Designing a nanobody against an archaeal monooxygenase

This site on an archaeal monooxygenase is built largely from loops, where hydrophobic side chains lie among charges and exposed backbone. A binder has to cover the greasy parts while giving polar groups something in return for the water they lose.

Target sequence: MEVKGRGRVQRVKVVKVDENLKEIPGTEFWIEADTVIISAGLIPNVKLLKNIGVMIDPNTGGPVVNDRLETTVPGIFVAGNSLVINDLVDYVVEQGELAAEGAREFIENNGINSKRWIRVVKGENVRFVVPHYISGERDVWIYARVTRPMEDVLVEFPEIGKRIRLPVVKPSEMLRIRLKGKEVRNVDRVTMRVVKR

Starting nanobody: QVQLQESGGGLVQAGGSLRLSCAKSGRTSNDIIGGWFRQAPGKEREFVAAILWDDDIENYADSVKGRFTILRDKGMNTAYLQMNSLEPEDTAVYYCAARDDRHLLSGGRSFWGQGTQVTVSS

Predicted starting complex, target first:
């Protein structure tokens, strides 16, 4: 798949692939489109995403996304295990619904037209955060994993004064923390860190 | 308004190295992607490398991975592209680009430099 546009998708190249995911020459065709949702497979095609300009977070192996799961390329949305490896099917479903709603918004409004974005930054003992940017216009789930097992911890967002006590955290278990839109509207970033209580 | 100025291009033999610079002016913060693109004669502009500020996320095109390194100055006014093991196929005009958080995520615009020529002779 190849994507072209002027700052946003205008057309998509489609090609058949063999069982080894190699392009079959002569099967290429173009579809005019302004929106692409990628949720196929258990192994994201990072090479394809990089070639069309999508930034990849090396800690997730998936794209950098906003709170609609739109990538750094307007009109391209990613969900499920193509976004981040999930340990619960419910998170995959939740992400898929969110990306579909984001794509609908993009089509209906000719883009995602939020006025500003608040960065979500991983801090101490946090391996990654998803999404990487939030608008403050809605409540959002932050998906994250810790770097190591810890007991009796505080999950902190210092810029907004939010602290959550957890008895145990493990790298194998996804953390899912809700941030309300109004909690984040007055800051330019939030940092998620995990510290001993 | 962000203004970008590339420098450091020139003629170099295959196997050699160059370091390109991108000086930023006009804005004091909010650049979250520093990126490099190139355009060879008769070809479309292609992605080379990019970095997200503060997160230190670095992405490279497969054709340059392992040979090129994107770098930044702690003073936050200059980004660099270190190009090693240059090949004739690297010959192109190299452009630096920047986006802030808003422009990265829809509805924004990229800021581009004027370009600097890199020529790799065999």
């Amino acid at each position: 798949m190849e994507v072209k546009g002027r700052g946003r998708v205008q057309r998509v190249k489609v090609v058949k692939v063999d069982e080894n995911l190699k392009e079959i020459p002569g099967t290429e065709f173009w579809i005019e489109a302004d929106t692409v949702i990628i949720s196929a497979g258990l192994i994201p095609n990072v090479k394809l995403l990089k070639n069309i300009g999508v930034m990849i977070d090396p800690n997730t192996g998936g794209p950098v996304v906003n709170d609609r799961l739109e990538t750094t390329v307007p009109g391209i949305f990613v969900a499920g295990n193509s976004l981040v490896i999930n340990d619960l099917v419910d998170y995959v479903v939740e992400q898929g619904e969110l990306a579909a709603e984001g794509a609908r918004e993009f089509i209906e409004n000719n883009g995602i037209n939020s006025k500003r974005w608040i960065r979500v930054v991983k801090g101490e003992n946090v391996r990654f955060v998803v999404p990487h940017y939030i608008s403050g216009e809605r409540d959002v789930w932050i998906y994250a994993r810790v770097t190591r097992p810890m007991e009796d911890v505080l999950v902190e967002f210092p810029e907004i004064g939010k602290r959550i006590r957890l008895p145990v955290v493990k790298p194998s278990e996804m953390l899912r923390i809700r941030l309300k839109g109004k909690e984040v509207r007055n800051v330019d970033r939030v940092t998620m860190r995990v510290v001993k209580r | 308004q962000v203004q970008l100025q590339e420098s450091g291009g020139g003629l170099v033999q295959a196997g050699g190295s160059l370091r390109l610079s991108c000086a930023k002016s006009g804005r004091t913060s909010n650049d979250i992607i520093g990126g490099w693109f190139r355009q060879a004669p008769g070809k479309e502009r292609e992605f080379v490398a990019a970095i997200l500020w503060d997160d230190d996320i670095e992405n490279y095109a497969d054709s340059v991975k392992g040979r090129f390194t994107i770098l930044r100055d702690k003073g936050m006014n200059t980004a660099y592209l270190q190009m090693n093991s240059l090949e004739p196929e690297d010959t192109a005009v190299y452009y630096c680009a920047a986006r802030d958080d808003r422009h990265l995520l829809s509805g924004g615009r990229s800021f581009w430099g004027q370009g600097t020529q890199v020529t790799v002779s065999s």

All structures and binding effects here are computed estimates that only experiments could confirm. Numbering runs sequentially along each chain, with no antibody scheme, and residues are the binder's unless marked as the target's. Each design makes one edit to the parent, the best design so far.

With Ser106Gly in CDR3, predicted binding holds steady. Serine only grazes target Pro74 and Ile112, and glycine grazes target Glu70 and Ile112, so the side chain seems to contribute little. Ser106 stays.

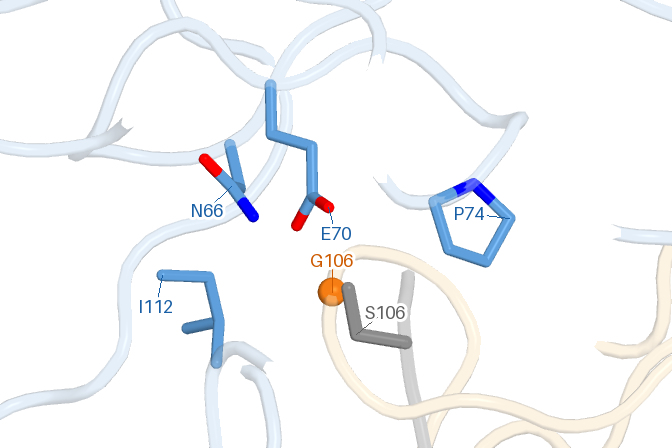
Ser106Gly near target Glu70, Pro74 and Ile112, with the old side chain gray, the new residue orange and the target blue. These views use one predicted model apiece and draw its polar contacts as dashes; the description keeps to bonds found in a majority of the models.

With Ile57Leu in CDR2, the nanobody is expected to bind about as well as the parent. Leucine keeps contact with target Pro58 and trades target Asp57 for Met55, apparently an even exchange between similar hydrophobic shapes. The edit is not kept.

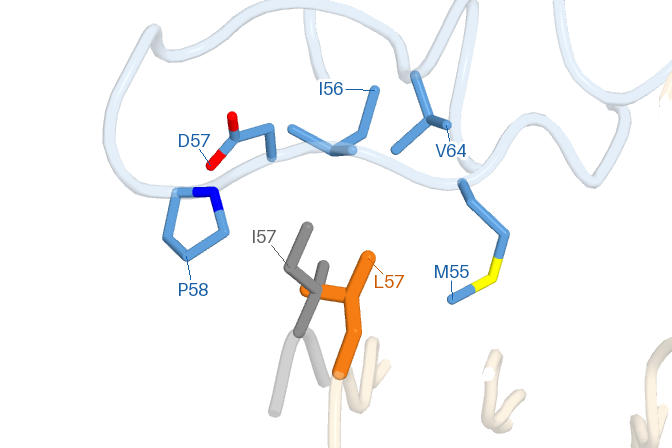
Ile57Leu beside target Met55, Asp57 and Pro58.

The design carrying Asn59Leu in CDR2 is predicted to fall far short of the parent. Asparagine lies against target Met55 and Ile56 and hydrogen-bonds to the latter's backbone. Leucine's side chain cannot make that bond, a likely cause, though the variant cannot be placed reliably.

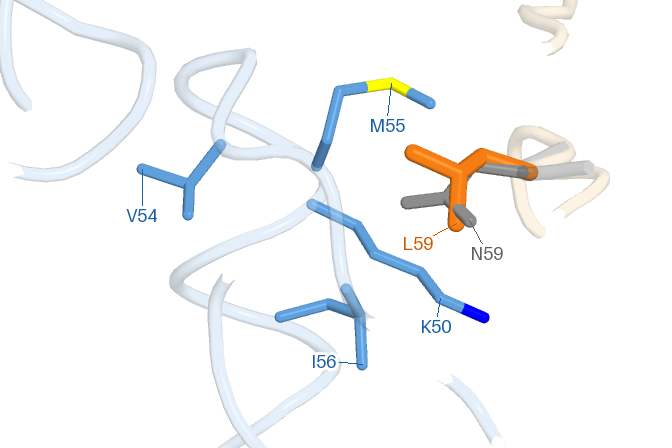
Asn59Leu laid onto the parent's pose, by target Met55 and Ile56.

Arg102Phe in CDR3 brings an improvement in predicted affinity. Arginine only brushes target Lys115 and Trp117, whereas phenylalanine, in a shifted pose, nestles among target Val65, Asn66, Glu70, Thr71, Thr72, Trp117 and Tyr133. Burying the ring appears to outweigh the contacts that Asp54 and Asp55 lose with target Arg119. This design becomes the parent.

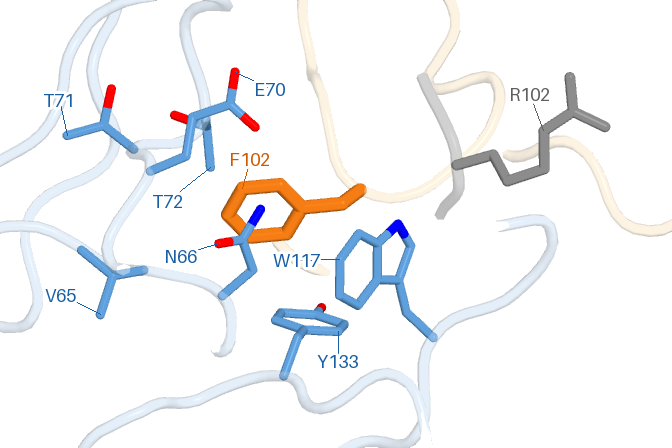
Arg102Phe among target Val65, Trp117 and Tyr133, with the old binder laid onto the new pose.

With Phe102Ile, computed affinity falls. The pose shifts, and isoleucine retains target Val65, Asn66 and Tyr133 but loses the rest, including target Trp117. A smaller, branched side chain seems unable to span the pocket.

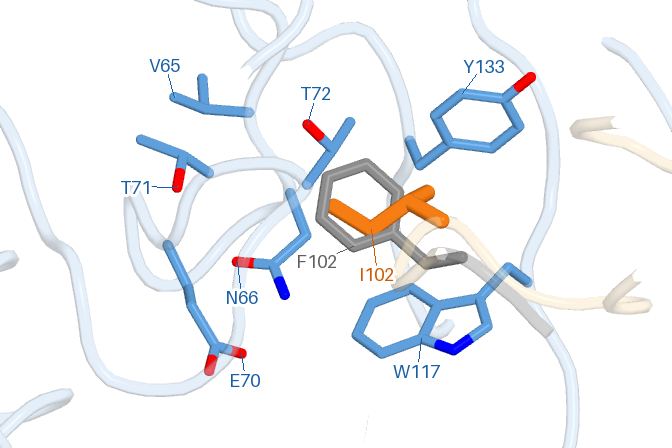
Phe102Ile with target Val65, Asn66, Trp117 and Tyr133.

Phe102Leu loses to the parent in predicted binding. The pose again moves, leaving leucine against only target Asn66 and Tyr133. Both aliphatic replacements suggest that the ring's size and flat shape matter beyond hydrophobicity, and Phe102 stays.

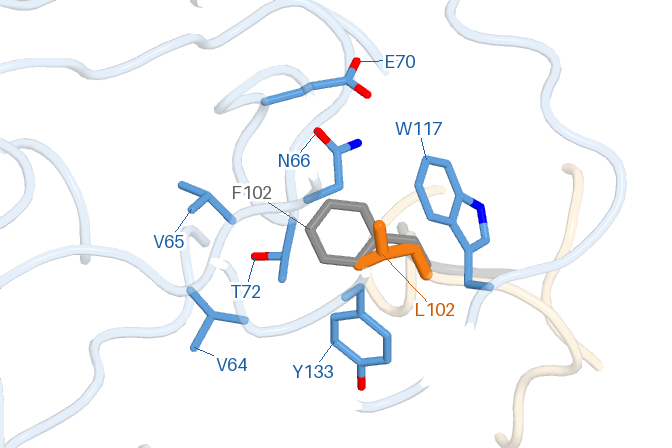
Phe102Leu with target Asn66, Trp117 and Tyr133.

With Asn59Phe in CDR2, modelled binding deteriorates sharply, and no dependable pose emerges. Like leucine, phenylalanine lacks the amide that bonds to the backbone of target Ile56, so this position appears to need a compact polar group.

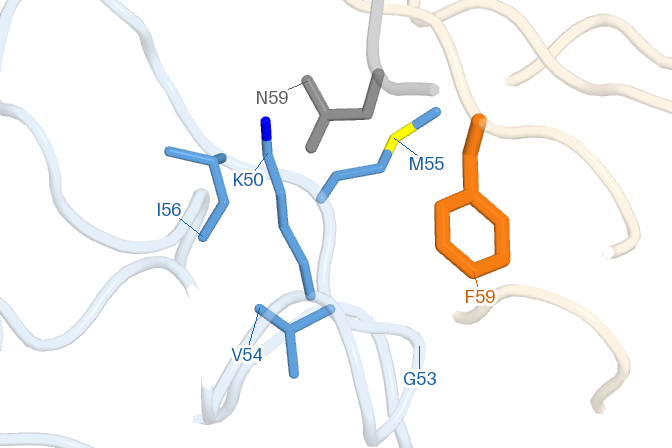
Asn59Phe near target Val54, Met55 and Ile56.

With Ala50Val in CDR2, the nanobody is expected to bind less well. Either residue touches target Met55, but with valine the pose shifts, which suggests crowding. New salt bridges from Asp54 and Asp55 to target Arg189 and Arg119, respectively, do not make up the difference.

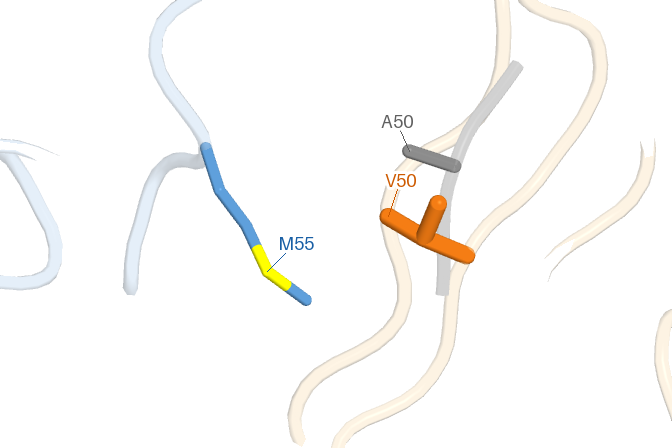
Ala50Val beside target Met55.

The design carrying Asp101Lys in CDR3 is predicted to outperform the parent. Aspartate rests on target Trp117, while lysine lies along target Arg119 and Tyr133, and Asp54 and Asp55 regain contact with that arginine. The gain may come from lysine's longer hydrocarbon stem and the restored CDR2 contacts. The edit is carried forward.

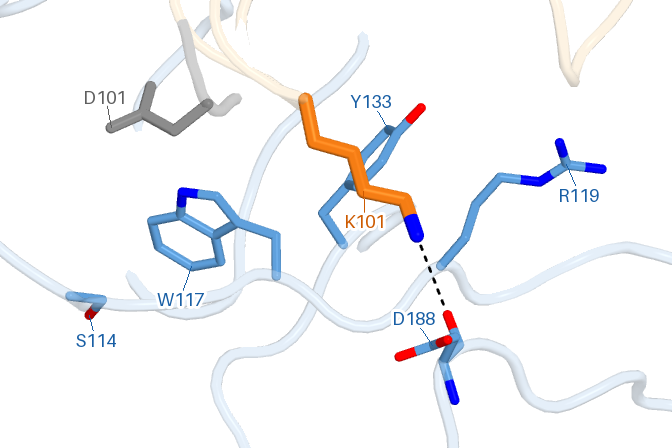
Asp101Lys with target Trp117, Arg119 and Tyr133.

Gly107Asn in CDR3 brings no real change in predicted affinity. Glycine skims target Arg6 and Gly7, and asparagine finds no lasting partner, so its amide probably faces water. Gly107 stays.

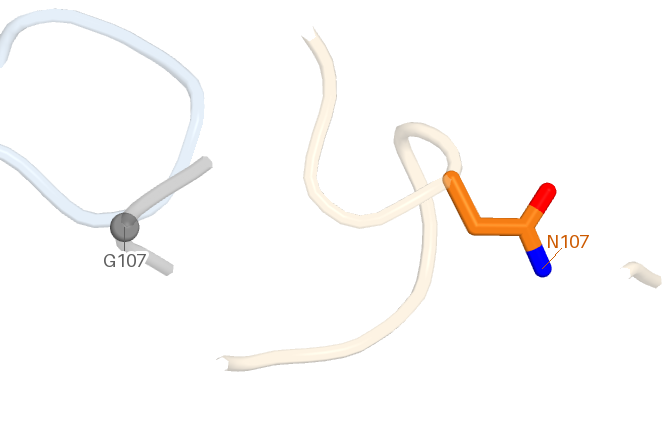
Gly107Asn, with the old binder laid onto the new pose and no target residue close enough to draw.

With Asp55Tyr in CDR2, computed affinity stays about where it was. Aspartate forms a salt bridge with target Arg119 and a hydrogen bond with target Tyr133. Tyrosine instead bonds to the backbone of target Val120 and His132 and leans on target His132 and Tyr133. The trade seems even, and the parent is unchanged.

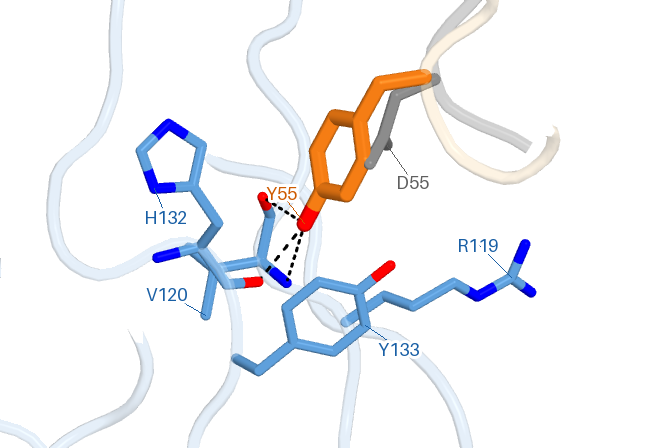
Asp55Tyr with target Arg119, Val120, His132 and Tyr133.

Ala50Ser in CDR2 counts as a loss for predicted binding. Serine still meets target Met55, but a hydroxyl probably suits that greasy neighbor poorly, and Asp54 and Asp55 lose hydrogen bonds to the target. Taken with valine, this points to a need for something both small and nonpolar.

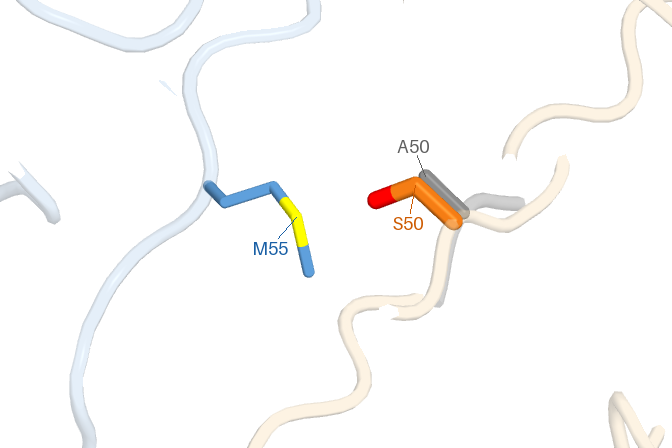
Ala50Ser beside target Met55.

With Asp31Thr in CDR1, predicted binding improves. Neither residue touches the target consistently, so direct contacts do not explain the gain. Elsewhere, Asp56 takes over the salt bridge to target Arg119 from Asp55, and Asp54 takes over the hydrogen bond to target Tyr133 while losing its backbone bond to the arginine. This design becomes the parent.

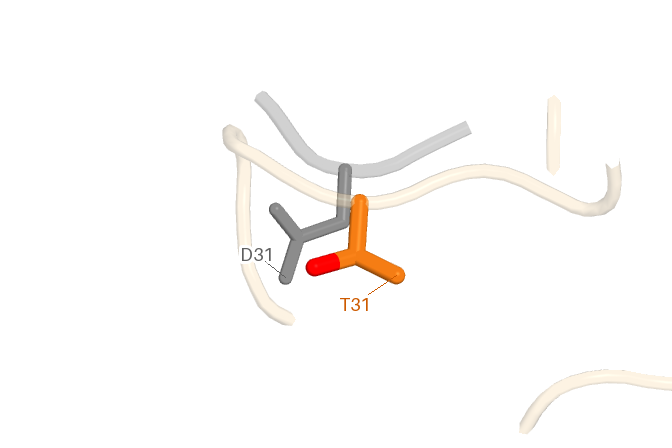
Asp31Thr, with no target residue close enough to draw.

With His103Ser in CDR3, the nanobody is expected to bind far worse. Histidine hydrogen-bonds to target Glu70 and fits against target Glu70, Thr72 and Pro74. Serine, in a shifted pose, merely brushes target Ile112 and Trp117, and is probably too short to do either job.

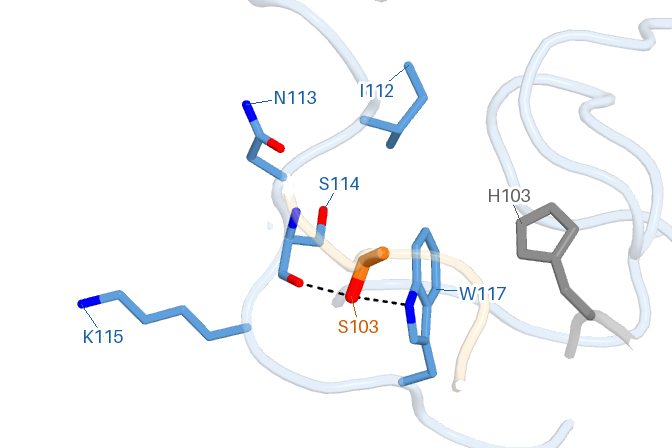
His103Ser near target Ile112 and Trp117, with the old binder laid onto the new pose.

The design carrying Arg99Ser in CDR3 is predicted to underperform the parent. Arginine has only glancing contact with target Met55 and Thr72, and serine has none that lasts. Yet the pose moves and Asn59 loses its bond to target Ile56, so arginine may support the interface indirectly.

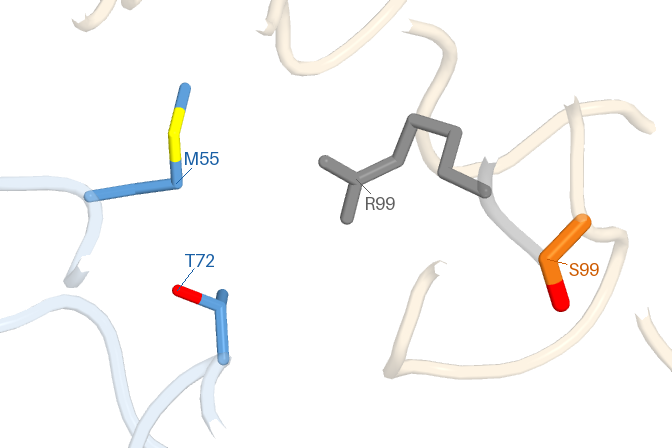
Arg99Ser near target Met55 and Thr72.

Leu104Ala in CDR3 brings a steep decline in predicted affinity. The backbone hydrogen bond with target Thr72 survives, but packing against target Gly53 is lost, along with salt bridges from Asp56 to target Arg119 and from Asp62 to target Lys50. Leucine's bulk may steady the wider interface.

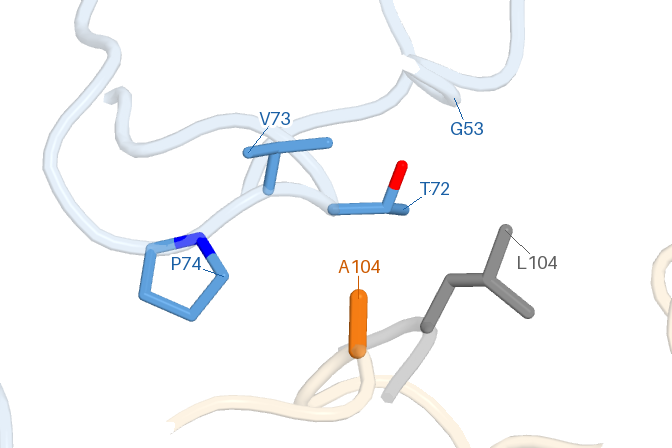
Leu104Ala near target Gly53 and Thr72.

With Glu58Ala in CDR2, computed affinity falls a long way. Glutamate only grazes target Met55, and losing that touch hardly explains the drop. Asp54 and Asp56 also lose contacts with target Arg119, hinting that Glu58 helps to shape the loop.

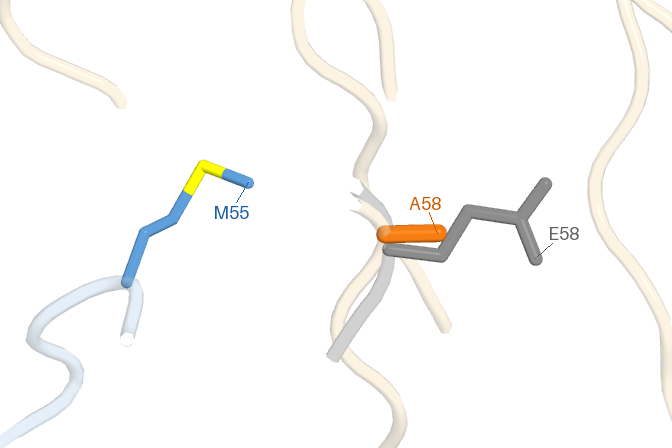
Glu58Ala near target Met55.

Asp100Glu in CDR3 loses to the parent in predicted binding. Neither acid has a stable target contact, so the cause is unclear. The extra methylene may disturb the loop, since the pose shifts and the Asp56 and Asp62 salt bridges break, although Asp55 gains one.

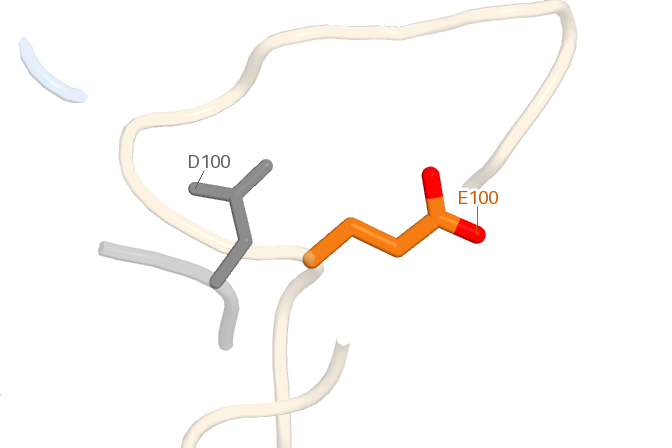
Asp100Glu, with no target residue close enough to draw.

The best design combines Arg102Phe, Asp101Lys and Asp31Thr. It is predicted to bind far better than the starting nanobody, with moderate confidence in the modelled interface.

Final sequence: QVQLQESGGGLVQAGGSLRLSCAKSGRTSNTIIGGWFRQAPGKEREFVAAILWDDDIENYADSVKGRFTILRDKGMNTAYLQMNSLEPEDTAVYYCAARDKFHLLSGGRSFWGQGTQVTVSS

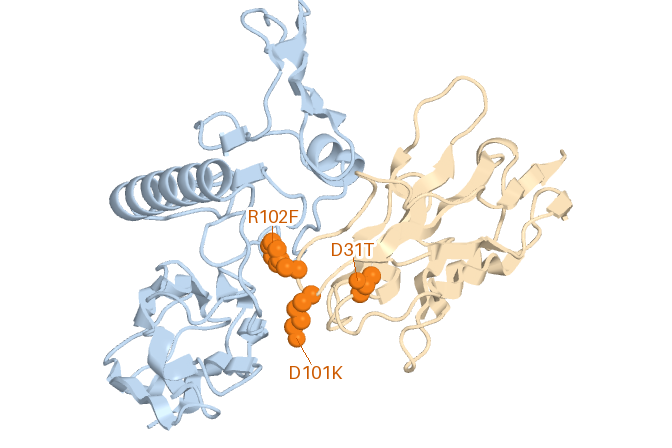
The final complex, with the target pale blue, the binder pale orange and the side chains from Asp31Thr, Asp101Lys and Arg102Phe as orange spheres.

The predictions favor a CDR3 with an aromatic ring at 102, in the pocket lined by target Val65, Trp117 and Tyr133. Around it they favor a long lysine at 101, a histidine at 103 that both packs and bonds to target Glu70, and a bulky leucine at 104 over target Gly53. In CDR2 they favor small, nonpolar Ala50 against target Met55, the Asn59 amide on the backbone of target Ile56, and acidic side chains near target Arg119.

Positions 55, 57, 106 and 107 tolerate the edits tried. The models disfavor aliphatic replacements at 102, large hydrophobes at 59, added bulk or polarity at 50, and small side chains at 103 or 104. They also prefer Thr31, Glu58, Arg99 and Asp100 to the alternatives tried, so a residue with little target contact is not necessarily free to change.